Designing a nanobody against a DUF4864 protein

Our target was a DUF4864 domain-containing protein from Rhodospirillales, and the sequence may represent just one domain of it.

Target sequence: MVGVIQKQLDAFQGDRAAEAFGYASPGIQQMFGTPDNFLAMVRQGYAPVYRPRSVDFRELVTREGRIVQKVLFVGPDGVPVIAEYFMQRQPDGSWRIDGCRLDRSGDESA

Starting nanobody: QVQLVESGGGLVQAGGSLRLSCAASGSIRSIDFEGWYRQAPGKQRELVAAIMDFGATLYADSVKGRFTLSRDNAKNTVYLQMNSLKPEDTAVYYCNVYSGRSYWGQGTQVTVSS

The two are predicted to dock like this:
């Protein structure tokens, strides 16, 4: 799971939209439709994920029956934020990212 | 049991305006994002505009500068203001909410006459 997140972060560094999009779950892929739409949303709304100054993988938890990888980001503004990556196992056993919520208040410490 | 209620579609002349509304009943607790899609005859459904849980918006290139997405959190309603409409905007417009799964409205027809 950490490997999938790290590979997507690396793809963002190179603006490799198709590669980054490929790590998203089928549901997320259907929502955005194209890799370019997906990358555009990340660039516009997920600055700490798009261009992190630091990445610290935190605990893996289960929330509401979903597997969540917590990641501490420091983005371009130097402000730390916790991201919650909702992970989805595929039929072939591989993992995909089924969502990413940013925690602005830090109340997602559990 | 979440239901999405769409309104505001119709027939309009080119250059005109329409405002679509999507109200969610049953209050979805954790919305990852929500938005509008459209599907013209013989084409695949495409994303038109979306808003994320923290307020960021995304627009398809074909509608930038003409369409504006906004959200009324008190009413749990998302609006799509469509200005400078073109015949190419003719499609069925679908409201969508994603929260661990997709919830779709039934669609509303928008027809732009030349």
């Amino acid at each position: 799971m950490v490997g999938v997140i790290q590979k997507q972060l690396d793809a963002f560094q190179g603006d490799r939209a198709a590669e980054a999009f490929g790590y998203a779950s089928p549901g997320i892929q259907q929502m955005f439709g194209t890799p370019d739409n997906f990358l555009a949303m990340v660039r516009q709304g997920y600055a700490p994920v798009y261009r992190p100054r630091s990445v610290d993988f935190r605990e893996l938890v289960t929330r509401e029956g979903r597997i969540v990888q917590k990641v501490l980001f420091v983005g371009p503004d130097g402000v730390p934020v916790i991201a919650e990556y909702f992970m989805q196992r595929q039929p072939d056993g591989s993992w995909r990212i089924d969502g990413c919520r940013l925690d602005r208040s830090g109340d997602e410490s559990a | 049991q979440v239901q999405l209620v769409e309104s505001g579609g119709g027939l309009v002349q080119a250059g005109g305006s329409l405002r679509l509304s999507c109200a969610a009943s049953g209050s979805i607790r954790s919305i990852d994002f929500e938005g509008w899609y459209r599907q013209a005859p013989g084409k695949q459904r495409e994303l038109v505009a979306a808003i994320m849980d923290f307020g960021a918006t995304l627009y398809a290139d074909s509608v930038k500068g003409r369409f504006t997405l906004s959200r009324d959190n008190a009413k749990n309603t998302v609006y799509l203001q469509m200005n400078s409409l073109k015949p190419e905007d003719t499609a069925v417009y679908y409201c969508n909410v994603y929260s661990g799964r997709s919830y779709w409205g039934q669609g509303t027809q928008v027809t732009v006459s030349s």

The site combined helical target residues, among them I28, M31, F32 and M41, with the loop residue Y46 and strands carrying R66, D98 and R101. Numbering runs sequentially along each chain, without an antibody scheme. Every structure and every effect on binding you will meet here was computed rather than measured. A script chose the changes, each time applying them to the best design so far, the current lead.

We began with F33L+Y98N+G100Y, in the binder's CDR1 and CDR3. The starting nanobody had no reliable docked position, so the old residues had no known partners. The combination was predicted to be damaging. It did not dock convincingly either, leaving the comparison uncertain and unexplained, and the starting design remained the current lead.

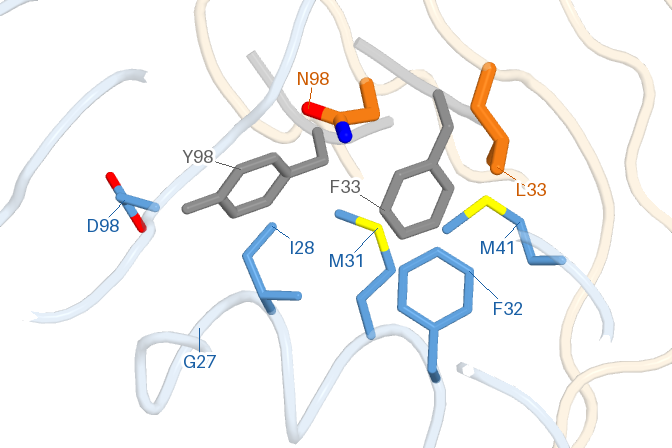
Y98N and F33L near target I28, M31, F32 and D98, with old side chains gray, new ones orange and target residues blue. Dashes in these pictures mark polar contacts in a single prediction; the discussion ignores those that don't recur across predictions.

Next came M52N in CDR2, where the methionine likewise had no dependable contacts. This was predicted to be highly advantageous, and it became the current lead. The nanobody now settled on the target, with N52 resting against target M41 and Y46 and hydrogen bonding to Y46. A short, neutral amide probably suited this spot because it could fit closely while pairing with the tyrosine.

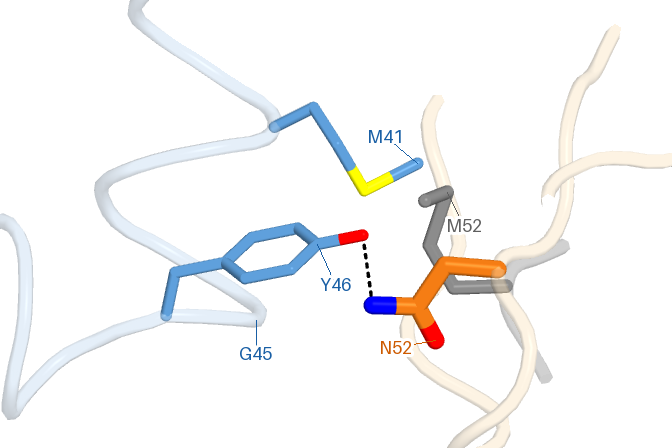
M52N beside target M41, G45 and Y46.

N52D then turned that amide, the partner of target M41 and Y46, into an acid. The prediction was severely damaging, with no trustworthy binding position left. Aspartate has nearly the same shape, but it cannot donate a side-chain hydrogen bond, and its charge was probably costly to bury.

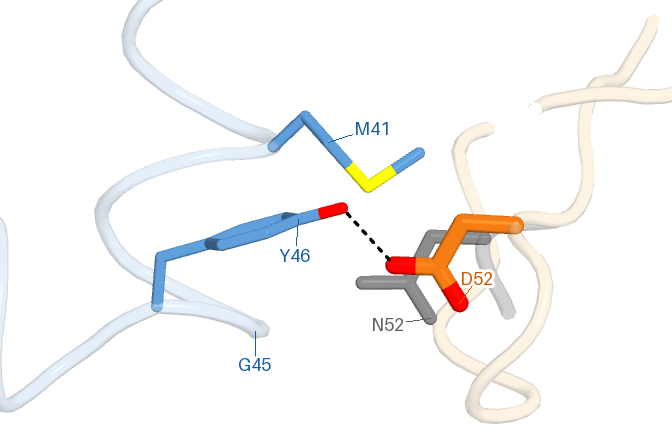
N52D with target M41, G45 and Y46.

In CDR1, R29K replaced an arginine that only grazed target E64. It was predicted to be tolerated, and the current lead stood. The lysine lay against E64, binder F33 reached target M41, and the backbone of binder S30 hydrogen bonded to target R101, but binder D53 lost its salt bridge with R101. Gains and losses may have cancelled.

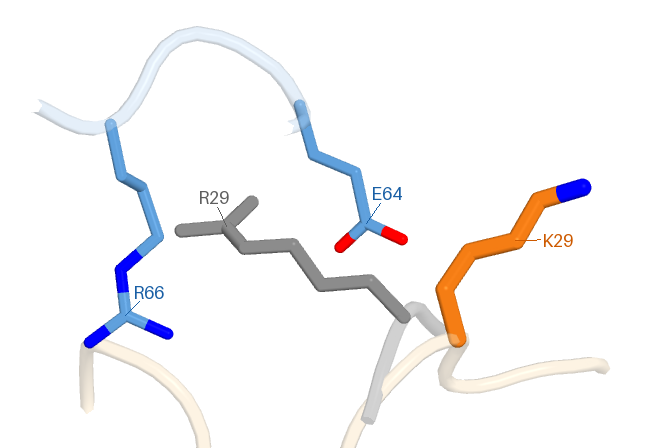
R29K near target E64 and R66.

F54W enlarged a CDR2 ring that just brushed target R104. This too was predicted to be tolerated, and was not kept. Tryptophan pressed against target G45 and R104 and hydrogen bonded to the G45 backbone. Binder F33 again reached target M41, while the salt bridge from binder D53 again disappeared, so the added contact seemed to come at a price.

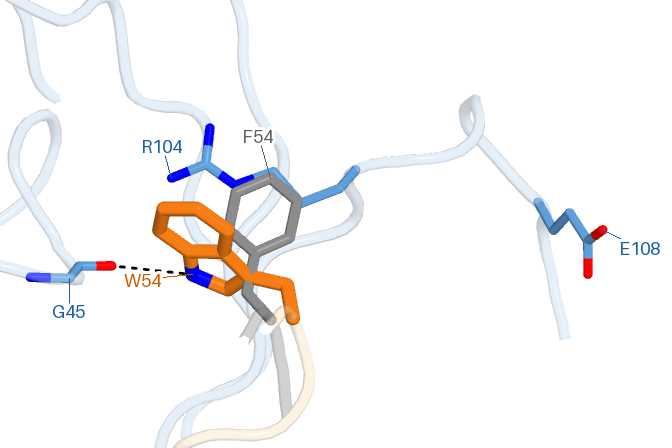
F54W with target G45, R104 and E108.

Back in CDR1 we had I31D, at a residue whose backbone hydrogen bonded to target R101. The change was predicted to be damaging. The aspartate found no lasting partner, and neighboring binder D32 lost its salt bridge with R101. Placing one acid beside another may have unsettled the loop.

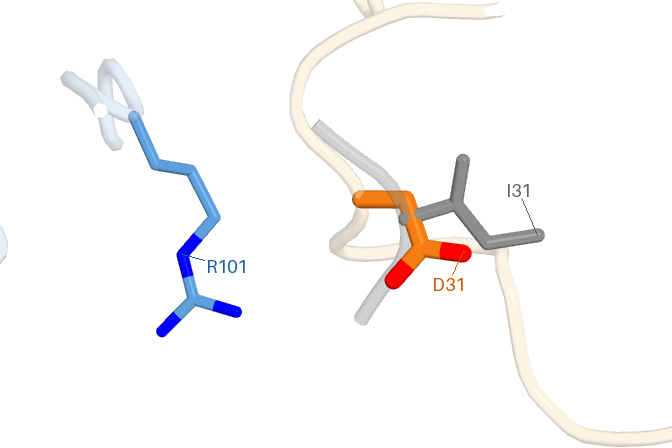
I31D near target R101.

The following trial was F54W+A56L+G100D. All three old residues made only glancing contact with the target: F54 with R104, A56 with M41, Q44 and G45, and G100 with R66, Q88 and D98. Together the changes were predicted to be damaging. Each larger side chain found partners, W54 at target Y46 and L102, L56 at M41, G45 and Y46, and D100 at R66. Yet binder N52 no longer nestled against M41 and Y46, and binder D53 lost its salt bridge. The added bulk may have displaced better interactions, though we could not blame a single change.

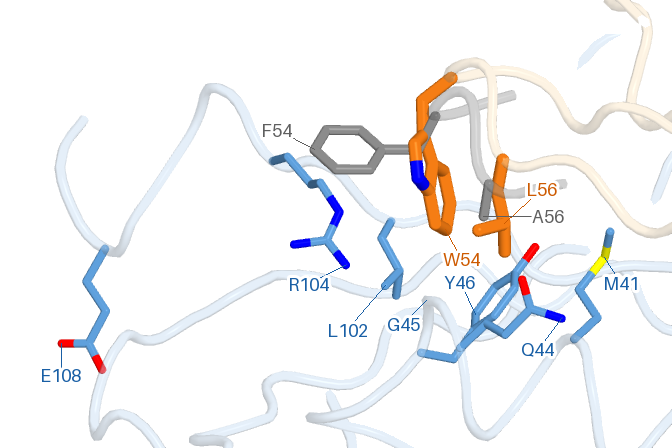
F54W and A56L around target M41, G45, Y46 and L102.

G100S gave a small side chain to the CDR3 glycine at the fringe of target R66, Q88 and D98. It was predicted to be tolerated, leaving the current lead in place. Serine skimmed the same residues, which suggested spare room but little to gain.

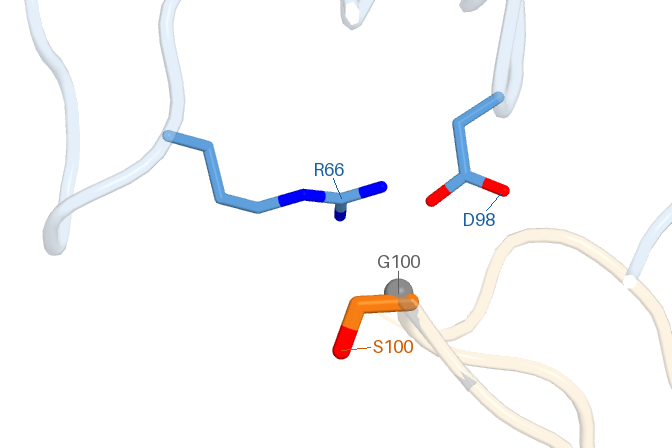
G100S near target R66 and D98.

With F54G, the ring that brushed target R104 was removed altogether. That was predicted to be advantageous, and the current lead now carried M52N+F54G. Glycine made no persistent contact, so the contacts did not explain the gain. Since enlarging the ring had not helped, perhaps it was dispensable and the CDR2 turn preferred a flexible backbone.

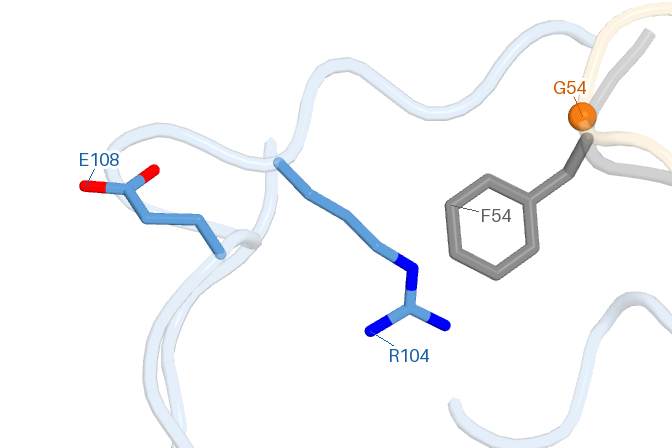
F54G with target R104 and E108.

F33G made the same substitution in CDR1, where the ring sat against target I28, M31 and F32. Here the change was predicted to be very damaging. The model could no longer place the nanobody with confidence. This phenylalanine had covered a hydrophobic patch, and removing it probably left a cavity in the heart of the interface.

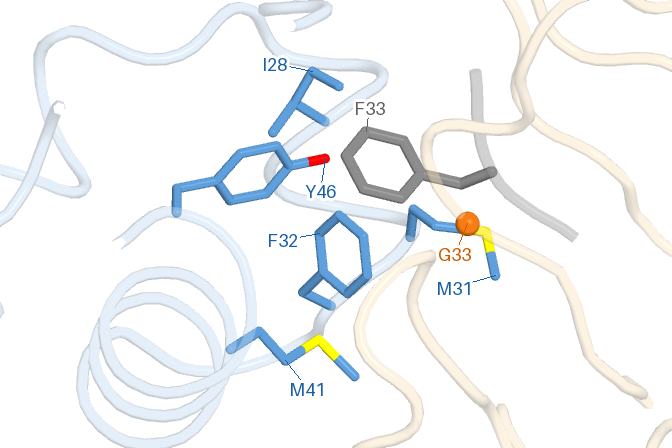
F33G among target I28, M31, F32, M41 and Y46.

Y98F took the hydroxyl from a CDR3 tyrosine that leaned on target G27, I28, M31 and D98 and hydrogen bonded to that aspartate. The predicted effect was damaging. The ring kept its helical partners but lost contact with target D98, which pointed to the hydroxyl as a useful link between helix and strand.

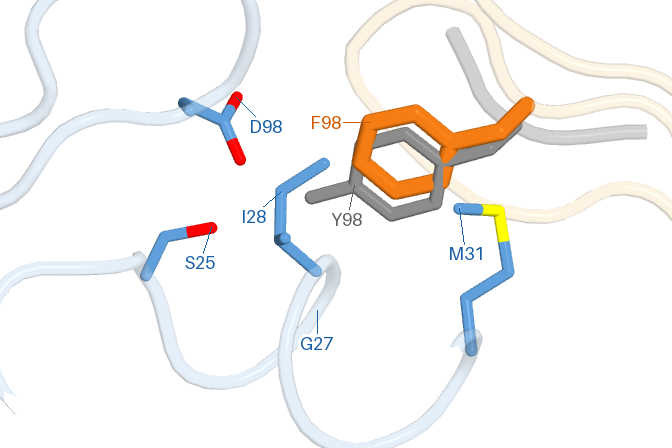
Y98F beside target G27, I28, M31 and D98.

In CDR2, A56S added a hydroxyl to an alanine lightly touching target M41, Q44 and G45. It was predicted to be tolerated, and was not adopted. Serine kept those faint contacts, and binder L47 met target N37. A small side chain, polar or not, apparently sufficed at this edge.

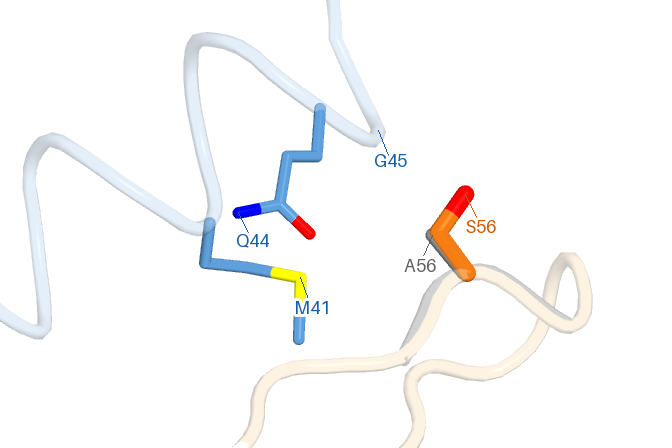
A56S near target M41, Q44 and G45.

Then S30R+I31Y+D32L rewrote a stretch of CDR1. Binder S30 had hydrogen bonded to target E64, the I31 backbone to target R101, and D32 had formed salt bridges with target R66 and R101. The set was predicted to be advantageous, and all three changes joined the current lead. R30 hardly reached R101 and Y31 had no stable partner, while L32 lay on target G99 and R101. Leucine may have covered the exposed strand beside that glycine without the cost of stripping water from a charge. No variant isolated its contribution, but the old polar contacts were evidently replaceable.

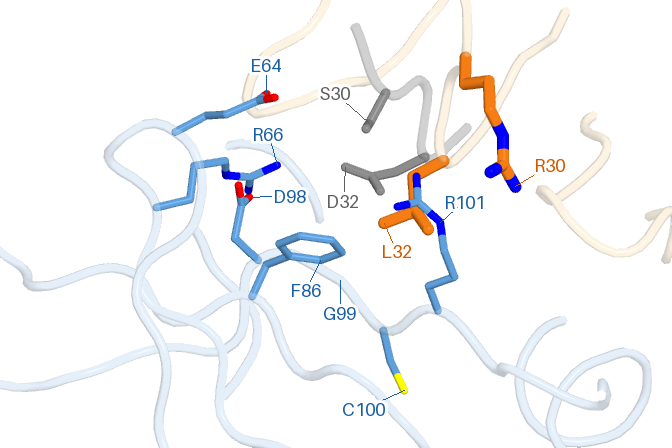
D32L and S30R near target E64, R66, G99 and R101.

Y98A cut back the binder tyrosine that spanned target G27, I28, M31 and D98. The model predicted this to be strongly damaging. Alanine reached only M31, and a new contact between binder L32 and target F86 did not compensate. The penalty exceeded that of Y98F, suggesting that the ring mattered as well as the hydroxyl.

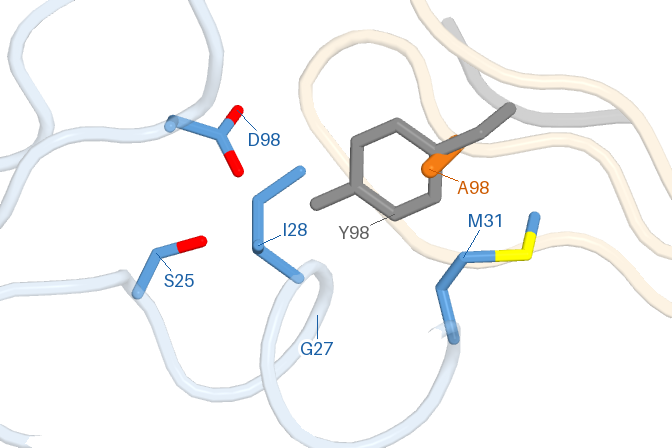
Y98A with target G27, I28, M31 and D98.

R30S+L32I+N52M altered the binder's light touch on target R101, its leucine on G99 and R101, and its amide on M41 and Y46. A heavily damaging effect was predicted. S30 regained its hydrogen bond to target E64, I32 added target F86, and M52 added target F32. But the hydrogen bond to Y46 vanished, and binder F33 lost I28, M41 and Y46 from a target footprint that had grown to include the latter two. The longer methionine may have crowded that ring, although the three changes could not be separated.

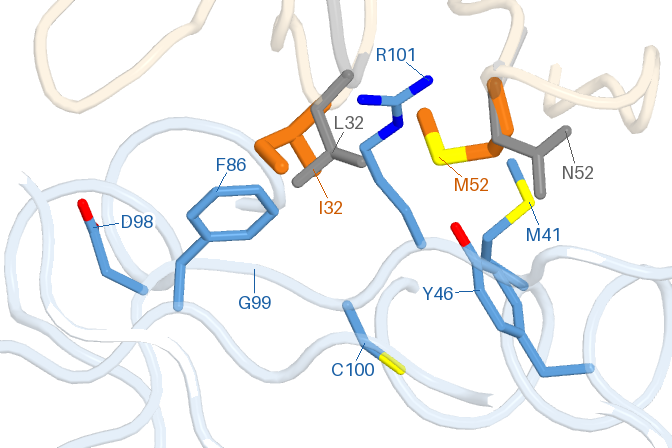
L32I and N52M near target M41, Y46, F86, G99 and R101.

R30S+L32I+Y98M paired the same CDR1 changes, beside target G99 and R101, with replacement of the tyrosine bonded to target D98. This was also predicted to be very damaging. S30 hydrogen bonded to target R101, while I32 sat on F86 and G99 but left R101. M98 retained target G27, I28 and M31 and missed D98. That loss fitted the earlier changes at binder position 98, though the CDR1 changes may have shared the blame.

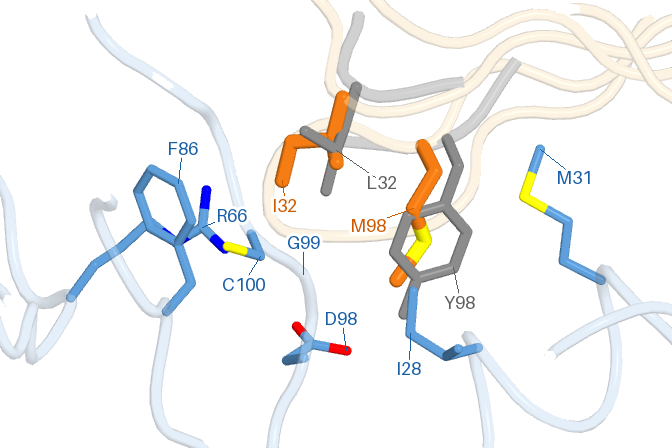
Y98M and L32I near target I28, M31, F86, D98 and G99.

N52Y put a large ring in place of the amide engaging target M41 and Y46. It was predicted to be severely damaging. The tyrosine met target F32 and M41 but made no hydrogen bond to Y46, and binder F33 lost M41 and Y46. With only one change made, this was clearer evidence that bulk here could dislodge the neighboring ring.

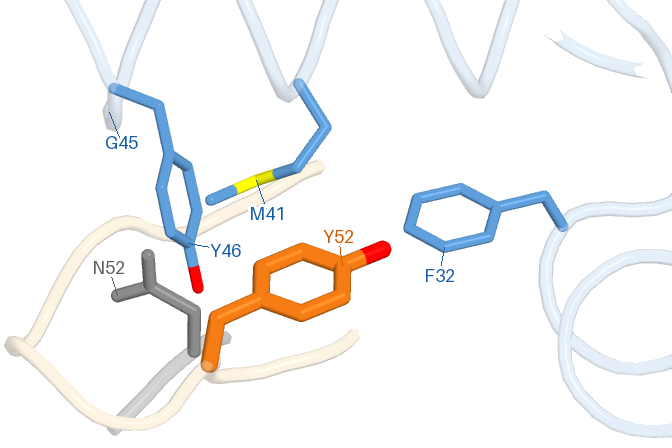
N52Y among target F32, M41, G45 and Y46.

F33S+N52M+S102T changed the binder's ring on the hydrophobic patch, its amide bonded to target Y46, and a CDR3 serine with no regular partner. In the prediction, the trio was highly damaging. S33 held only target M31, M52 lay on F32, M41 and Y46 without the hydrogen bond, and T102 stayed uninvolved. Binder L32 also slipped from target G99 to F86. The changes at 33 and 52 were the likelier causes, given how those positions had behaved alone.

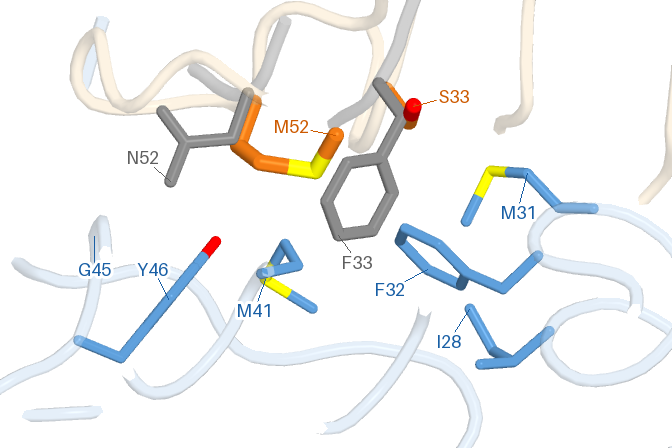
N52M and F33S with target I28, M31, F32, M41 and Y46.

The best design overall therefore carried S30R+I31Y+D32L+M52N+F54G. It had a confidently modelled interface and was predicted to bind far better than the start.

Final nanobody: QVQLVESGGGLVQAGGSLRLSCAASGSIRRYLFEGWYRQAPGKQRELVAAINDGGATLYADSVKGRFTLSRDNAKNTVYLQMNSLKPEDTAVYYCNVYSGRSYWGQGTQVTVSS

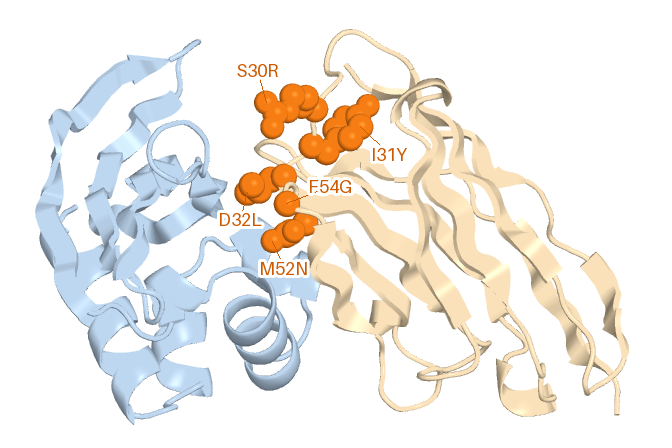
The final complex, with the target pale blue, the binder pale orange and side chains that differ from the start as orange spheres.

So what did this target want? The predictions favored phenylalanine at binder position 33, covering target I28, M31, F32, M41 and Y46, with a compact, neutral asparagine at 52 hydrogen bonding to Y46. At binder 98 they favored tyrosine, its ring on the helix and its hydroxyl on target D98. Binder L32, which arrived with R30 and Y31, covered target G99 and R101. Around these, binder D53 formed a salt bridge with target R101, L58 rested on target F32, N37 and M41, and framework Y37 lay against target M31 and hydrogen bonded to its backbone, though none of those three was varied.

At the edges, the predictions favored glycine at binder 54 and accepted small residues at 56 and 100. They argued against shrinking 33, replacing the tyrosine at 98, putting charge or bulk at 52, and adding an acid at 31 beside one at 32. Extra contacts at the rim brought no predicted benefit when established ones were lost in exchange.